Client: An arginine juts from a helix of my target, beside a patch of leucines and alanines. The protein is a DUF2383 domain-containing protein from Halomonas, and I have a three-helix minibinder for it.

Target: MTAPLFALPRCDSDTLPQSQLLRLYQHELHELGRYRKLALGFLPGRQDISLVMALFGIECEERLDTLRHLLSQMMPHAERKIFTRQRAVGPMDTFPSQFFVNEDEGVRRLLTQALLDTQASFRFYEDQLRFCCTNEIRKSLHRFIEQNRVAQRIKEELLA

Starting binder: SIGLAAAKLLEAQENGMASPTAQWVAFLEGAVEVMEEYIRENPENAEKNREILEKIKRRLERARRQLARERAQ

In silico complex, binder last:
């Protein structure tokens, strides 16, 4: 995992439903930032792919809404402790690289990286299912996995 | 398409002092226009694509509210 998981304990508290929900929430925040950066990065050369990345980001927002709801049910004050600062998309930092990768090989490189990240998310969700979850968390994880499976197929089709 | 895309990027670079939220609002406003045109050109899937458009519009409104909160600071 290339993104840091910060501040979450690695002890027995990692098995608590609240701790699991916070890890899932942080994961989705990271994924949202990645999709927004990709959406902006593809905008000048491949507007069609740009929109698809934005839609994956919207799916992340929907998953974040679900997780926030579950956290509020378990810990009514949890929203005050959730990191609400979204990872900012840095469009100026992205523009120079997008000019250099406006060719088909650059597009393929970025899509391949996005596919690998989707596969990593799939494994992350499956690993979370191995922990003792409430029925609500388990149900949400299965839905997240299905969304990821669809996203993987779409990215594979874009690469074909 | 290179000229139009490059012009949009140069315009965004010149507005690089805009907050990340403002840039995301501008992106979503453009995405709405793209989806509206796509729906007109592809009427066979219009109902499903209108559902997608409505999702984008709701997120645009959320982003606009966030931007307004930031500017009231």
């Amino acid at each position: 995992m290339t993104a840091p998981l910060f501040a979450l304990p690695r002890c027995d508290s990692d098995t608590l439903p609240q701790s699991q929900l916070l890890r899932l929430y942080q994961h989705e925040l990271h994924e949202l930032g990645r999709y927004r950066k990709l959406a902006l990065g593809f905008l000048p050369g491949r507007q069609d792919i740009s929109l698809v990345m934005a839609l994956f980001g919207i799916e992340c927002e929907e998953r974040l809404d679900t997780l926030r709801h579950l956290l509020s049910q378990m810990m009514p004050h949890a929203e005050r402790k959730i990191f609400t600062r979204q990872r900012a998309v840095g469009p100026m930092d992205t523009f120079p690289s997008q000019f250099f990768v406006n060719e088909d090989e650059g597009v393929r490189r970025l899509l391949t990286q996005a596919l690998l990240d989707t596969q990593a998310s799939f494994r992350f969700y499956e690993d979370q299912l191995r922990f003792c979850c409430t029925n609500e968390i388990r149900k949400s994880l299965h839905r997240f996995i299905e969304q990821n499976r669809v996203a993987q197929r779409i990215k594979e089709e874009l690469l074909a | 398409s290179i000229g139009l895309a490059a012009a949009k990027l140069l315009e965004a670079q010149e507005n690089g002092m805009a907050s990340p939220t403002a840039q995301w609002v501008a992106f979503l406003e453009g995405a709405v226009e793209v989806m509206e045109e796509y729906i007109r050109e592809n009427p066979e899937n219009a109902e499903k694509n209108r559902e997608i458009l409505e999702k984008i519009k709701r997120r645009l409104e959320r982003a606009r509210r966030q931007l307004a909160r930031e500017r009231a600071q």

Consultant: Every structure and outcome here is a computed prediction, untested by experiment. Each candidate carries substitutions in the binder and is compared with the reference, the best design so far.

Client: Gln13 in helix 1 rests on target Met92, and Lys55 in helix 3 forms a salt bridge with target Glu62. Is the Q13V+K55R variant going to bind worse?

Consultant: Yes, it is predicted to, and it finds no reliable pose. Arginine keeps the charge, so I suspect the shorter, branched valine, but neither substitution is isolated.

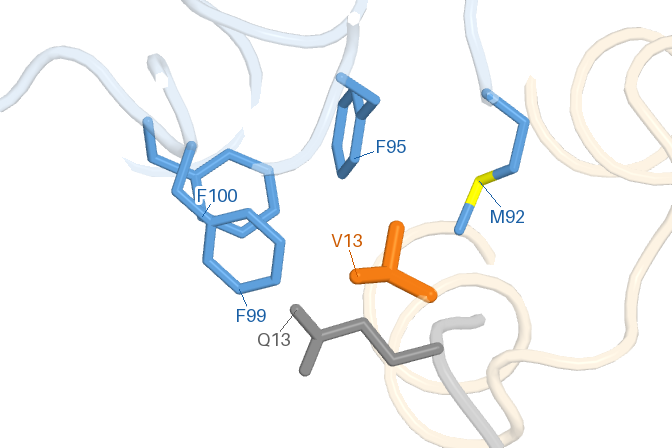
Q13V near target Met92, Phe95 and Phe99, with the old side chain gray, the new one orange and target residues blue. In every panel, a dashed line is a polar contact in that particular model; the description keeps to bonds found in a majority of the models.

Client: Leu9 grazes target Phe99, and loop residue Gly16 has no steady partner. Trp24 in helix 2 lies against target Arg36, while Arg59 in helix 3 meets target Ile58 and pairs with Glu61 and Asp65. True or false: L9W+G16M+W24D+R59Y makes a weaker binder.

Consultant: True, it is modelled as weaker, with uncertain placement. Losing a large ring and those salt bridges together may be too much.

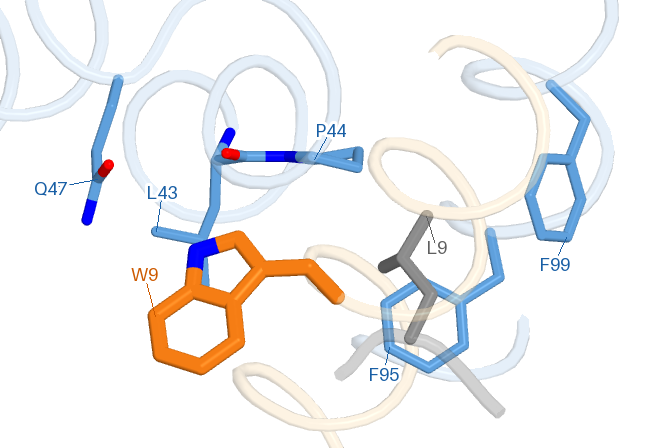
L9W, overlaid on the reference pose, with target Leu43, Phe95 and Phe99.

Client: Ala5 and Ala12 in helix 1 make no lasting contact. Arg62, like Arg59, pairs with target Asp65, though it sits near target Arg68. True or false: A5F+A12S+R59I+R62H would cost some binding.

Consultant: True, predicted binding is lost and no clear pose emerges. Removing both arginines from an acidic patch is a plausible cause.

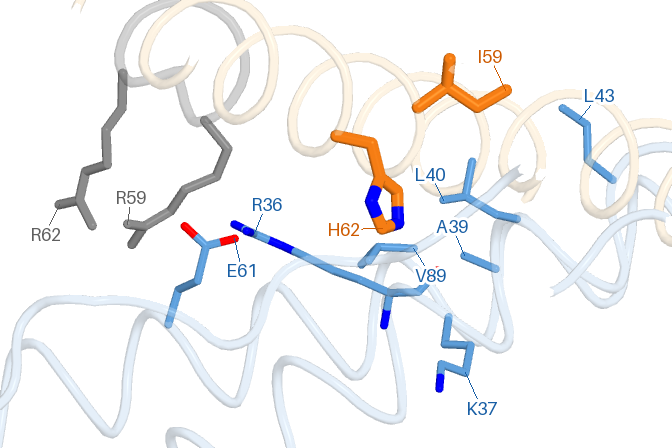
R59I+R62H, overlaid on the reference pose, with target Arg36, Leu40 and Glu61.

Client: G16E+R62E changes the free loop glycine and the arginine paired with target Asp65. Is it going to bind worse?

Consultant: Yes, worse in the prediction, with no settled arrangement. Glutamate at 62 would face target Glu61 and Asp65, probably turning attraction into repulsion, although the loop may contribute too.

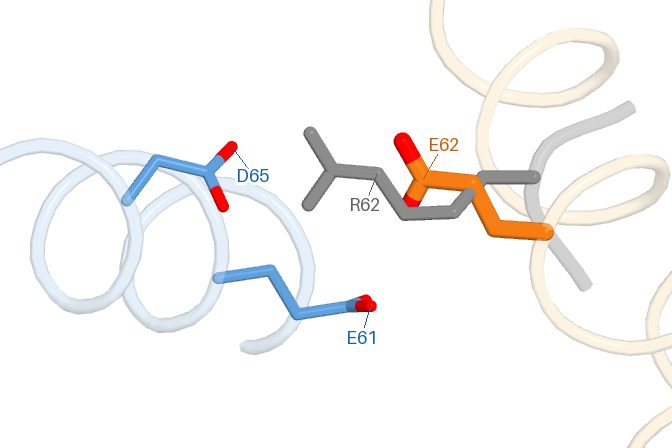
R62E beside target Glu61 and Asp65.

Client: True or false: R59E alone, replacing the arginine that reaches target Ile58, Glu61 and Asp65, weakens the binder.

Consultant: True, expected binding weakens and the pose becomes doubtful. Here the effect belongs to one position, and the likely reason is that a carboxylate is repelled by the target's own carboxylates.

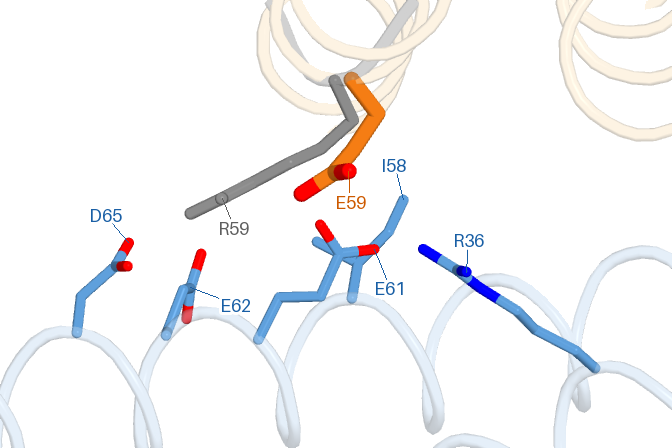
R59E, overlaid on the reference pose, with target Ile58, Glu61, Glu62 and Asp65.

Client: Ala12 has no steady partner, and Gln13 leans on target Met92. True or false: A12Y+Q13I would cost binding.

Consultant: True, computed binding falls, leaving no dependable contacts. Isoleucine, like valine, branches close to the backbone and may fit poorly at 13, but the bulky tyrosine could equally be responsible.

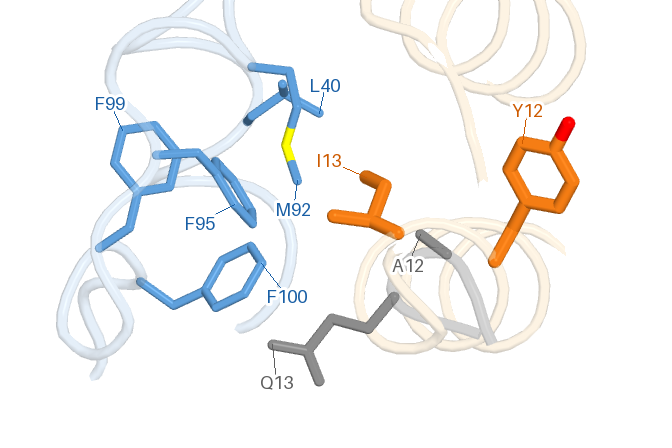
A12Y+Q13I near target Leu40, Met92 and Phe95.

Client: Pro20 in helix 2 brushes target Ala88 and Val89, and Ile52 in helix 3 sits against target Leu55. Will P20S+I52E bind worse?

Consultant: Yes, that is the prediction, and its position is unresolved. A charge against leucine would give up hydrophobic contact and be costly to bury, which may explain it.

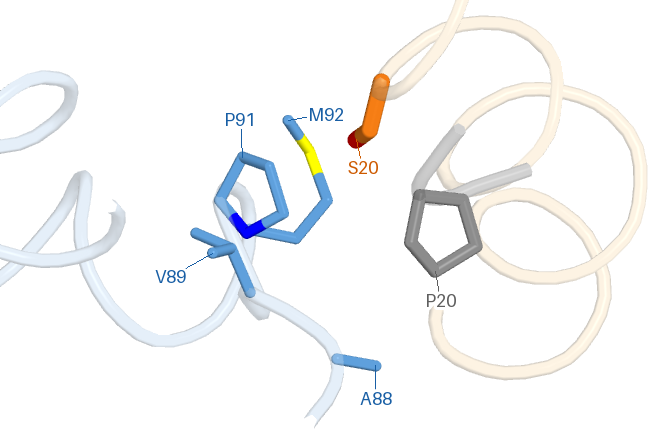
P20S, overlaid on the reference pose, with target Ala88, Val89, Pro91 and Met92.

Client: True or false: L9M, at the helix 1 leucine that skims target Phe99, makes a weaker binder.

Consultant: False; its predicted binding barely shifts. The pose moves and methionine finds no steady partner, suggesting that the light contact matters little here. The reference keeps leucine.

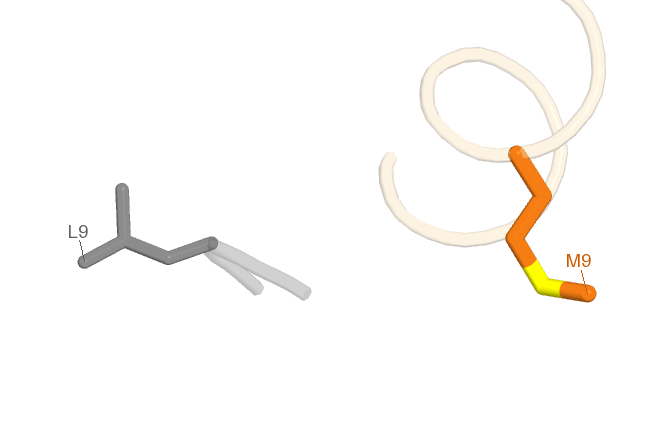
L9M, with the old binder laid onto the new pose and no target residue close enough to draw.

Client: True or false: R59D+R62H, replacing both arginines that pair with target Asp65, would cost binding.

Consultant: True, modelled binding drops, without a trustworthy pose. As with R59E, an acid at 59 is probably repelled, and mostly neutral histidine is a poor stand-in for arginine.

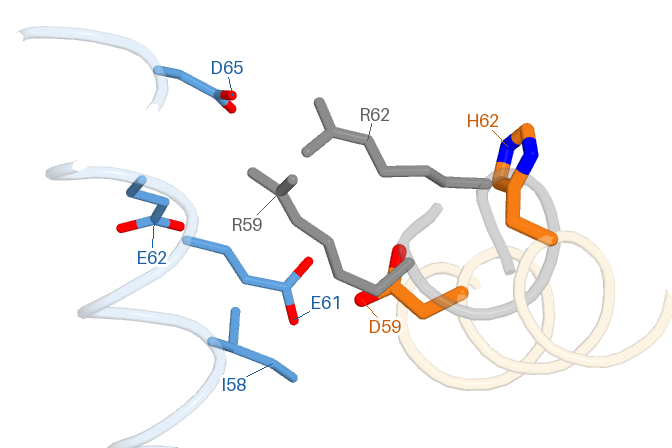
R59D+R62H, overlaid on the reference pose, with target Glu61, Glu62 and Asp65.

Client: Gln23 in helix 2 only just reaches target Pro91 and Met92. Is Q23Y going to bind worse?

Consultant: Yes, it is expected to, and it cannot be placed reliably. The rigid ring may crowd that target loop, though no contacts confirm this.

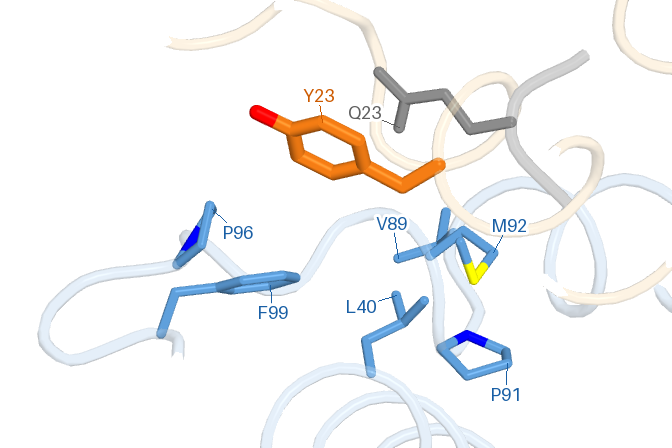
Q23Y near target Val89, Pro91 and Met92.

Client: Ala12 and Gly16 lack steady contacts, Gln13 meets target Met92, and Ile52 meets target Leu55. True or false: A12M+Q13E+G16M+I52Y weakens the binder.

Consultant: True, it is predicted weaker, with no convincing pose. Two packing residues change at once, one gaining charge and the other bulk, and either could spoil the fit.

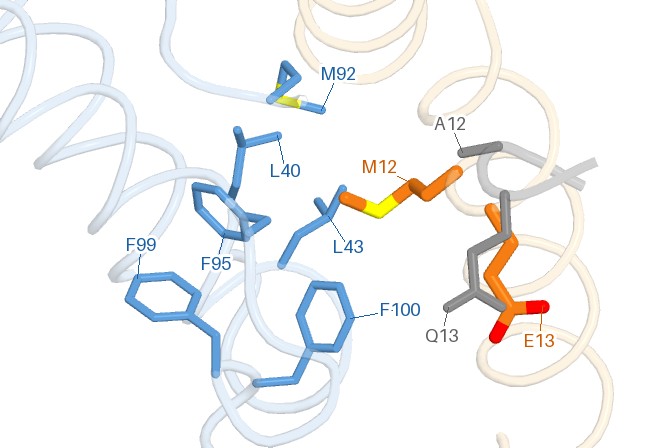
A12M+Q13E near target Leu40, Met92 and Phe95.

Client: In helix 2, Ala31 grazes target Leu51 and Met35 presses against it. True or false: A31K+M35W would cost binding.

Consultant: True, computed binding is lost and the placement is unclear. That leucine may tolerate neither a nearby charge nor a stiff ring in place of flexible methionine.

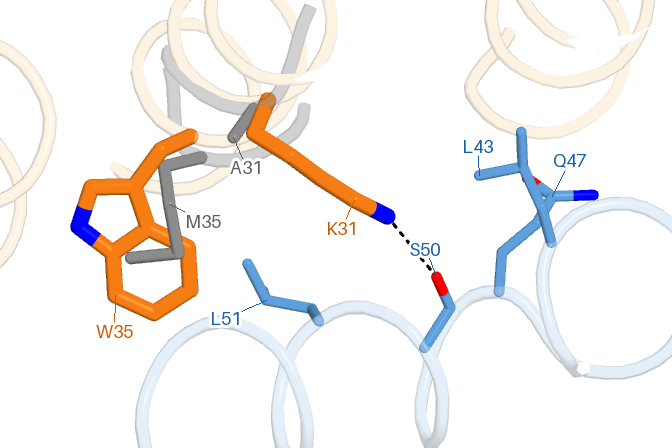
A31K+M35W beside target Gln47, Ser50 and Leu51.

Client: Ala5 is unengaged, while Trp24, Met35 and Arg59 meet the target's Arg36, Leu51 and acidic patch respectively. Is A5L+W24F+M35Q+R59F going to bind worse?

Consultant: Yes, far worse by prediction, with no firm pose. Disturbing three separate parts of the interface together probably accounts for the size of the loss.

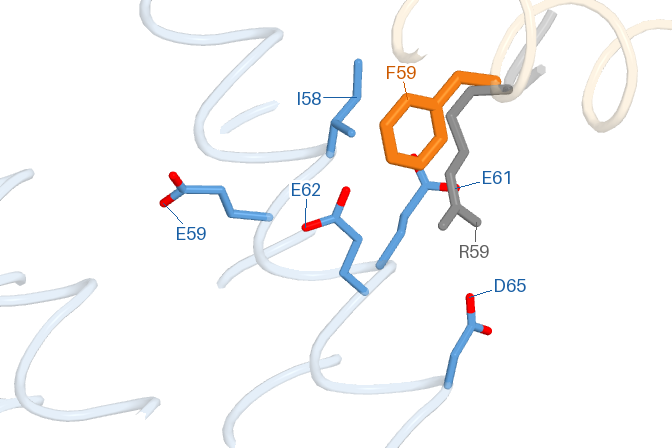
R59F, overlaid on the reference pose, with target Ile58, Glu61 and Asp65.

Client: True or false: A5W, at that unengaged alanine in helix 1, makes a weaker binder.

Consultant: False, it is predicted to be a far stronger one. Trp5 lies against target Leu43 and Gln47, and binder Val34 now reaches Gln47 too. The broad ring seems to extend the packed surface. This candidate becomes the reference.

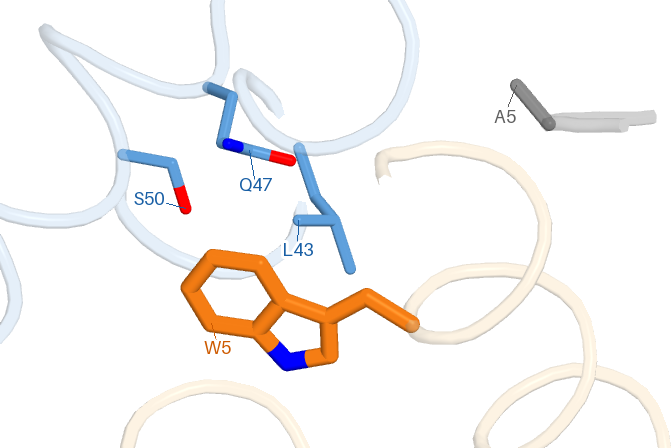
A5W, with the old binder laid onto the new pose, beside target Leu43, Gln47 and Ser50.

Client: Ile2, in the opening loop, rests on target Pro44, and Arg59 still holds target Ile58, Glu61 and Asp65. True or false: I2G+R59G would cost binding.

Consultant: False; it gains predicted binding, and both substitutions carry forward. Gly2 makes a backbone hydrogen bond to target Gln47, while Gly59 hardly reaches target Ile58. Binder Arg62 adds packing and a salt bridge with target Glu61, and binder Lys55 switches from target Glu62 to Glu59. Neighbours apparently compensate for Arg59, and glycine brings neither repulsion nor bulk. Still, neither substitution can be credited alone.

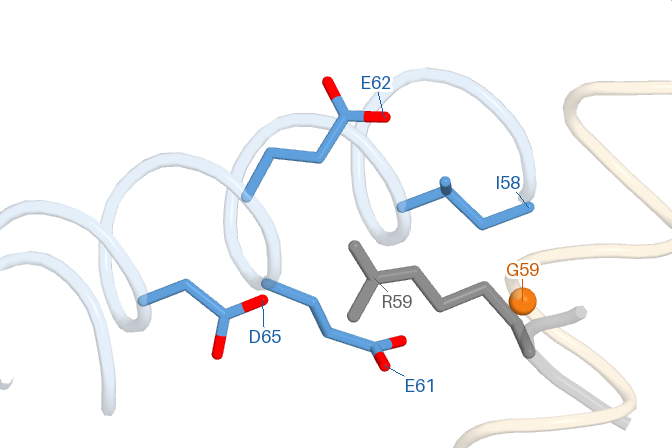
R59G beside target Ile58, Glu61, Glu62 and Asp65.

Client: Pro20 now brushes target Met92 and Asp93, and Arg62 bridges target Glu61 and Asp65. Will P20F+R62M bind worse?

Consultant: Yes, far worse as modelled. Yet Phe20 contacts target Arg36 and Asp93, and Met62 lies along target Glu61 and Glu62. Binder Trp24 gains a hydrogen bond to target Glu61, and binder Gln73 meets target Phe83. These additions probably cannot repay the lost salt bridges, especially as binder Arg69 comes near the like charge of target Arg68.

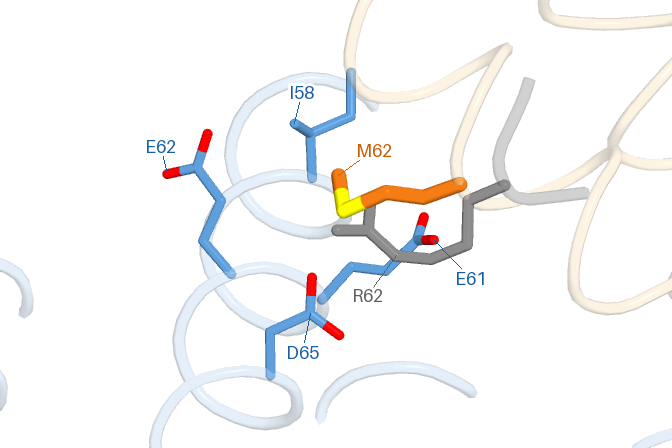
R62M beside target Glu61, Glu62 and Asp65.

Client: Ala6 in helix 1 nestles against target Leu43 and Pro44, and Trp24 covers target Arg36, Ala39 and Ala54. Lys55 runs along target Leu55 and Ile58 to pair with Glu59, and Arg58 grazes target Glu62. True or false: A6L+W24Q+K55M+R58V weakens the binder.

Consultant: True, it is predicted far weaker and has no credible pose. Crowding at 6, the missing ring and two lost positive charges could all contribute.

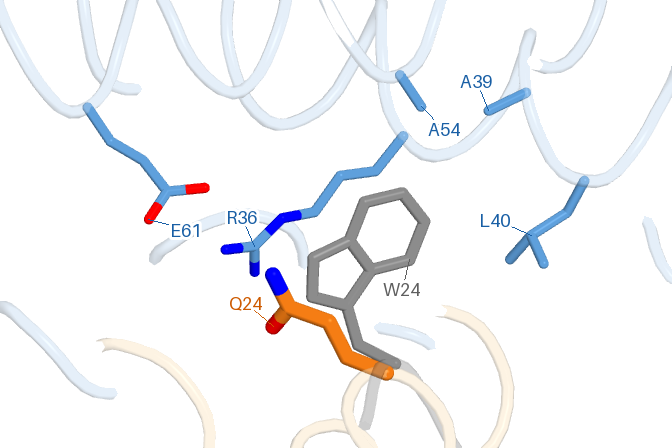
W24Q, overlaid on the reference pose, with target Arg36, Ala39, Leu40 and Ala54.

Client: Trp5 sits on target Leu43, while Leu4, Val34 and Gln66, one in each helix, currently have no steady partners. True or false: L4Y+W5A+V34D+Q66E would cost binding.

Consultant: False; computed binding improves, making this the reference. Glu66 forms a salt bridge with target Arg36, Ala5 only brushes target Leu43, and Tyr4 and Asp34 make no lasting contact. Binder Arg58 pairs with target Glu62, while binder Ile56 leaves target Leu55. The new charge pairs may outweigh the lost tryptophan, though no substitution is isolated.

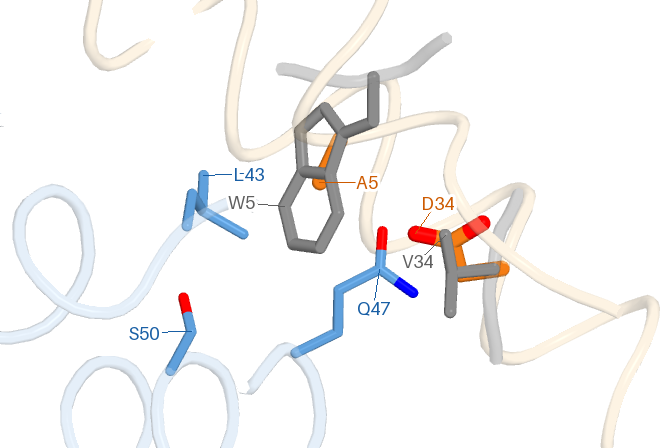
W5A+V34D near target Leu43, Gln47 and Ser50.

Client: Which design is best overall?

Consultant: That last candidate, which has a confidently modelled interface and is predicted to bind far better than the start. It carries I2G+L4Y+V34D+R59G+Q66E, with position 5 back to alanine.

Final binder: SGGYAAAKLLEAQENGMASPTAQWVAFLEGAVEDMEEYIRENPENAEKNREILEKIKRGLERARRELARERAQ

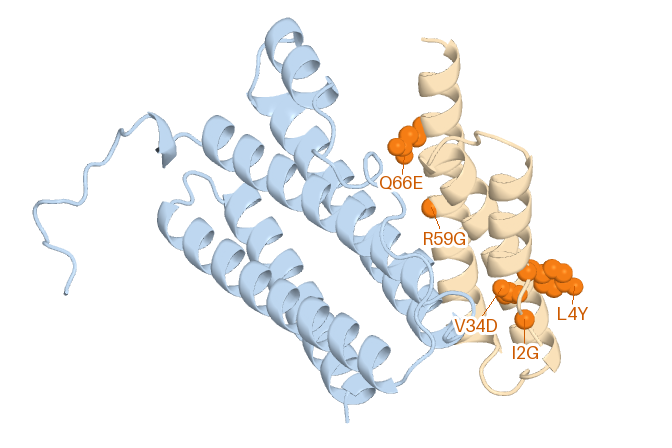
The final complex, with the target pale blue, the binder pale orange and side chains that differ from the start as orange spheres.

Client: What does this target want from a binder?

Consultant: The predictions favor a hydrophobic centre bordered by complementary charges. The binder's aromatic Trp24 and Phe27 cover target Ala39, Leu40 and Ala54. Around them, small Ala6 meets target Leu43 and Pro44, Leu9 meets target Leu40, Pro20 meets target Phe95, and aliphatic Ile52 and Ile56 meet target Leu55 and Leu51. Most of these roles rest on modelled contacts, without a single substitution to confirm them.

Along helix 3, they favor positive side chains at 55, 58 and 62, facing target Glu59, Glu62 and Asp65, then glutamates at 66 and 70, facing target Arg36 and Arg87. Tryptophan at 5 helps the starting design greatly, but both it and Arg59 can go when other contacts form. The predictions disfavor an acid at 59, tyrosine at 23, and the combinations that replace Gln13, Trp24, Met35, Ile52, Lys55 or Arg62.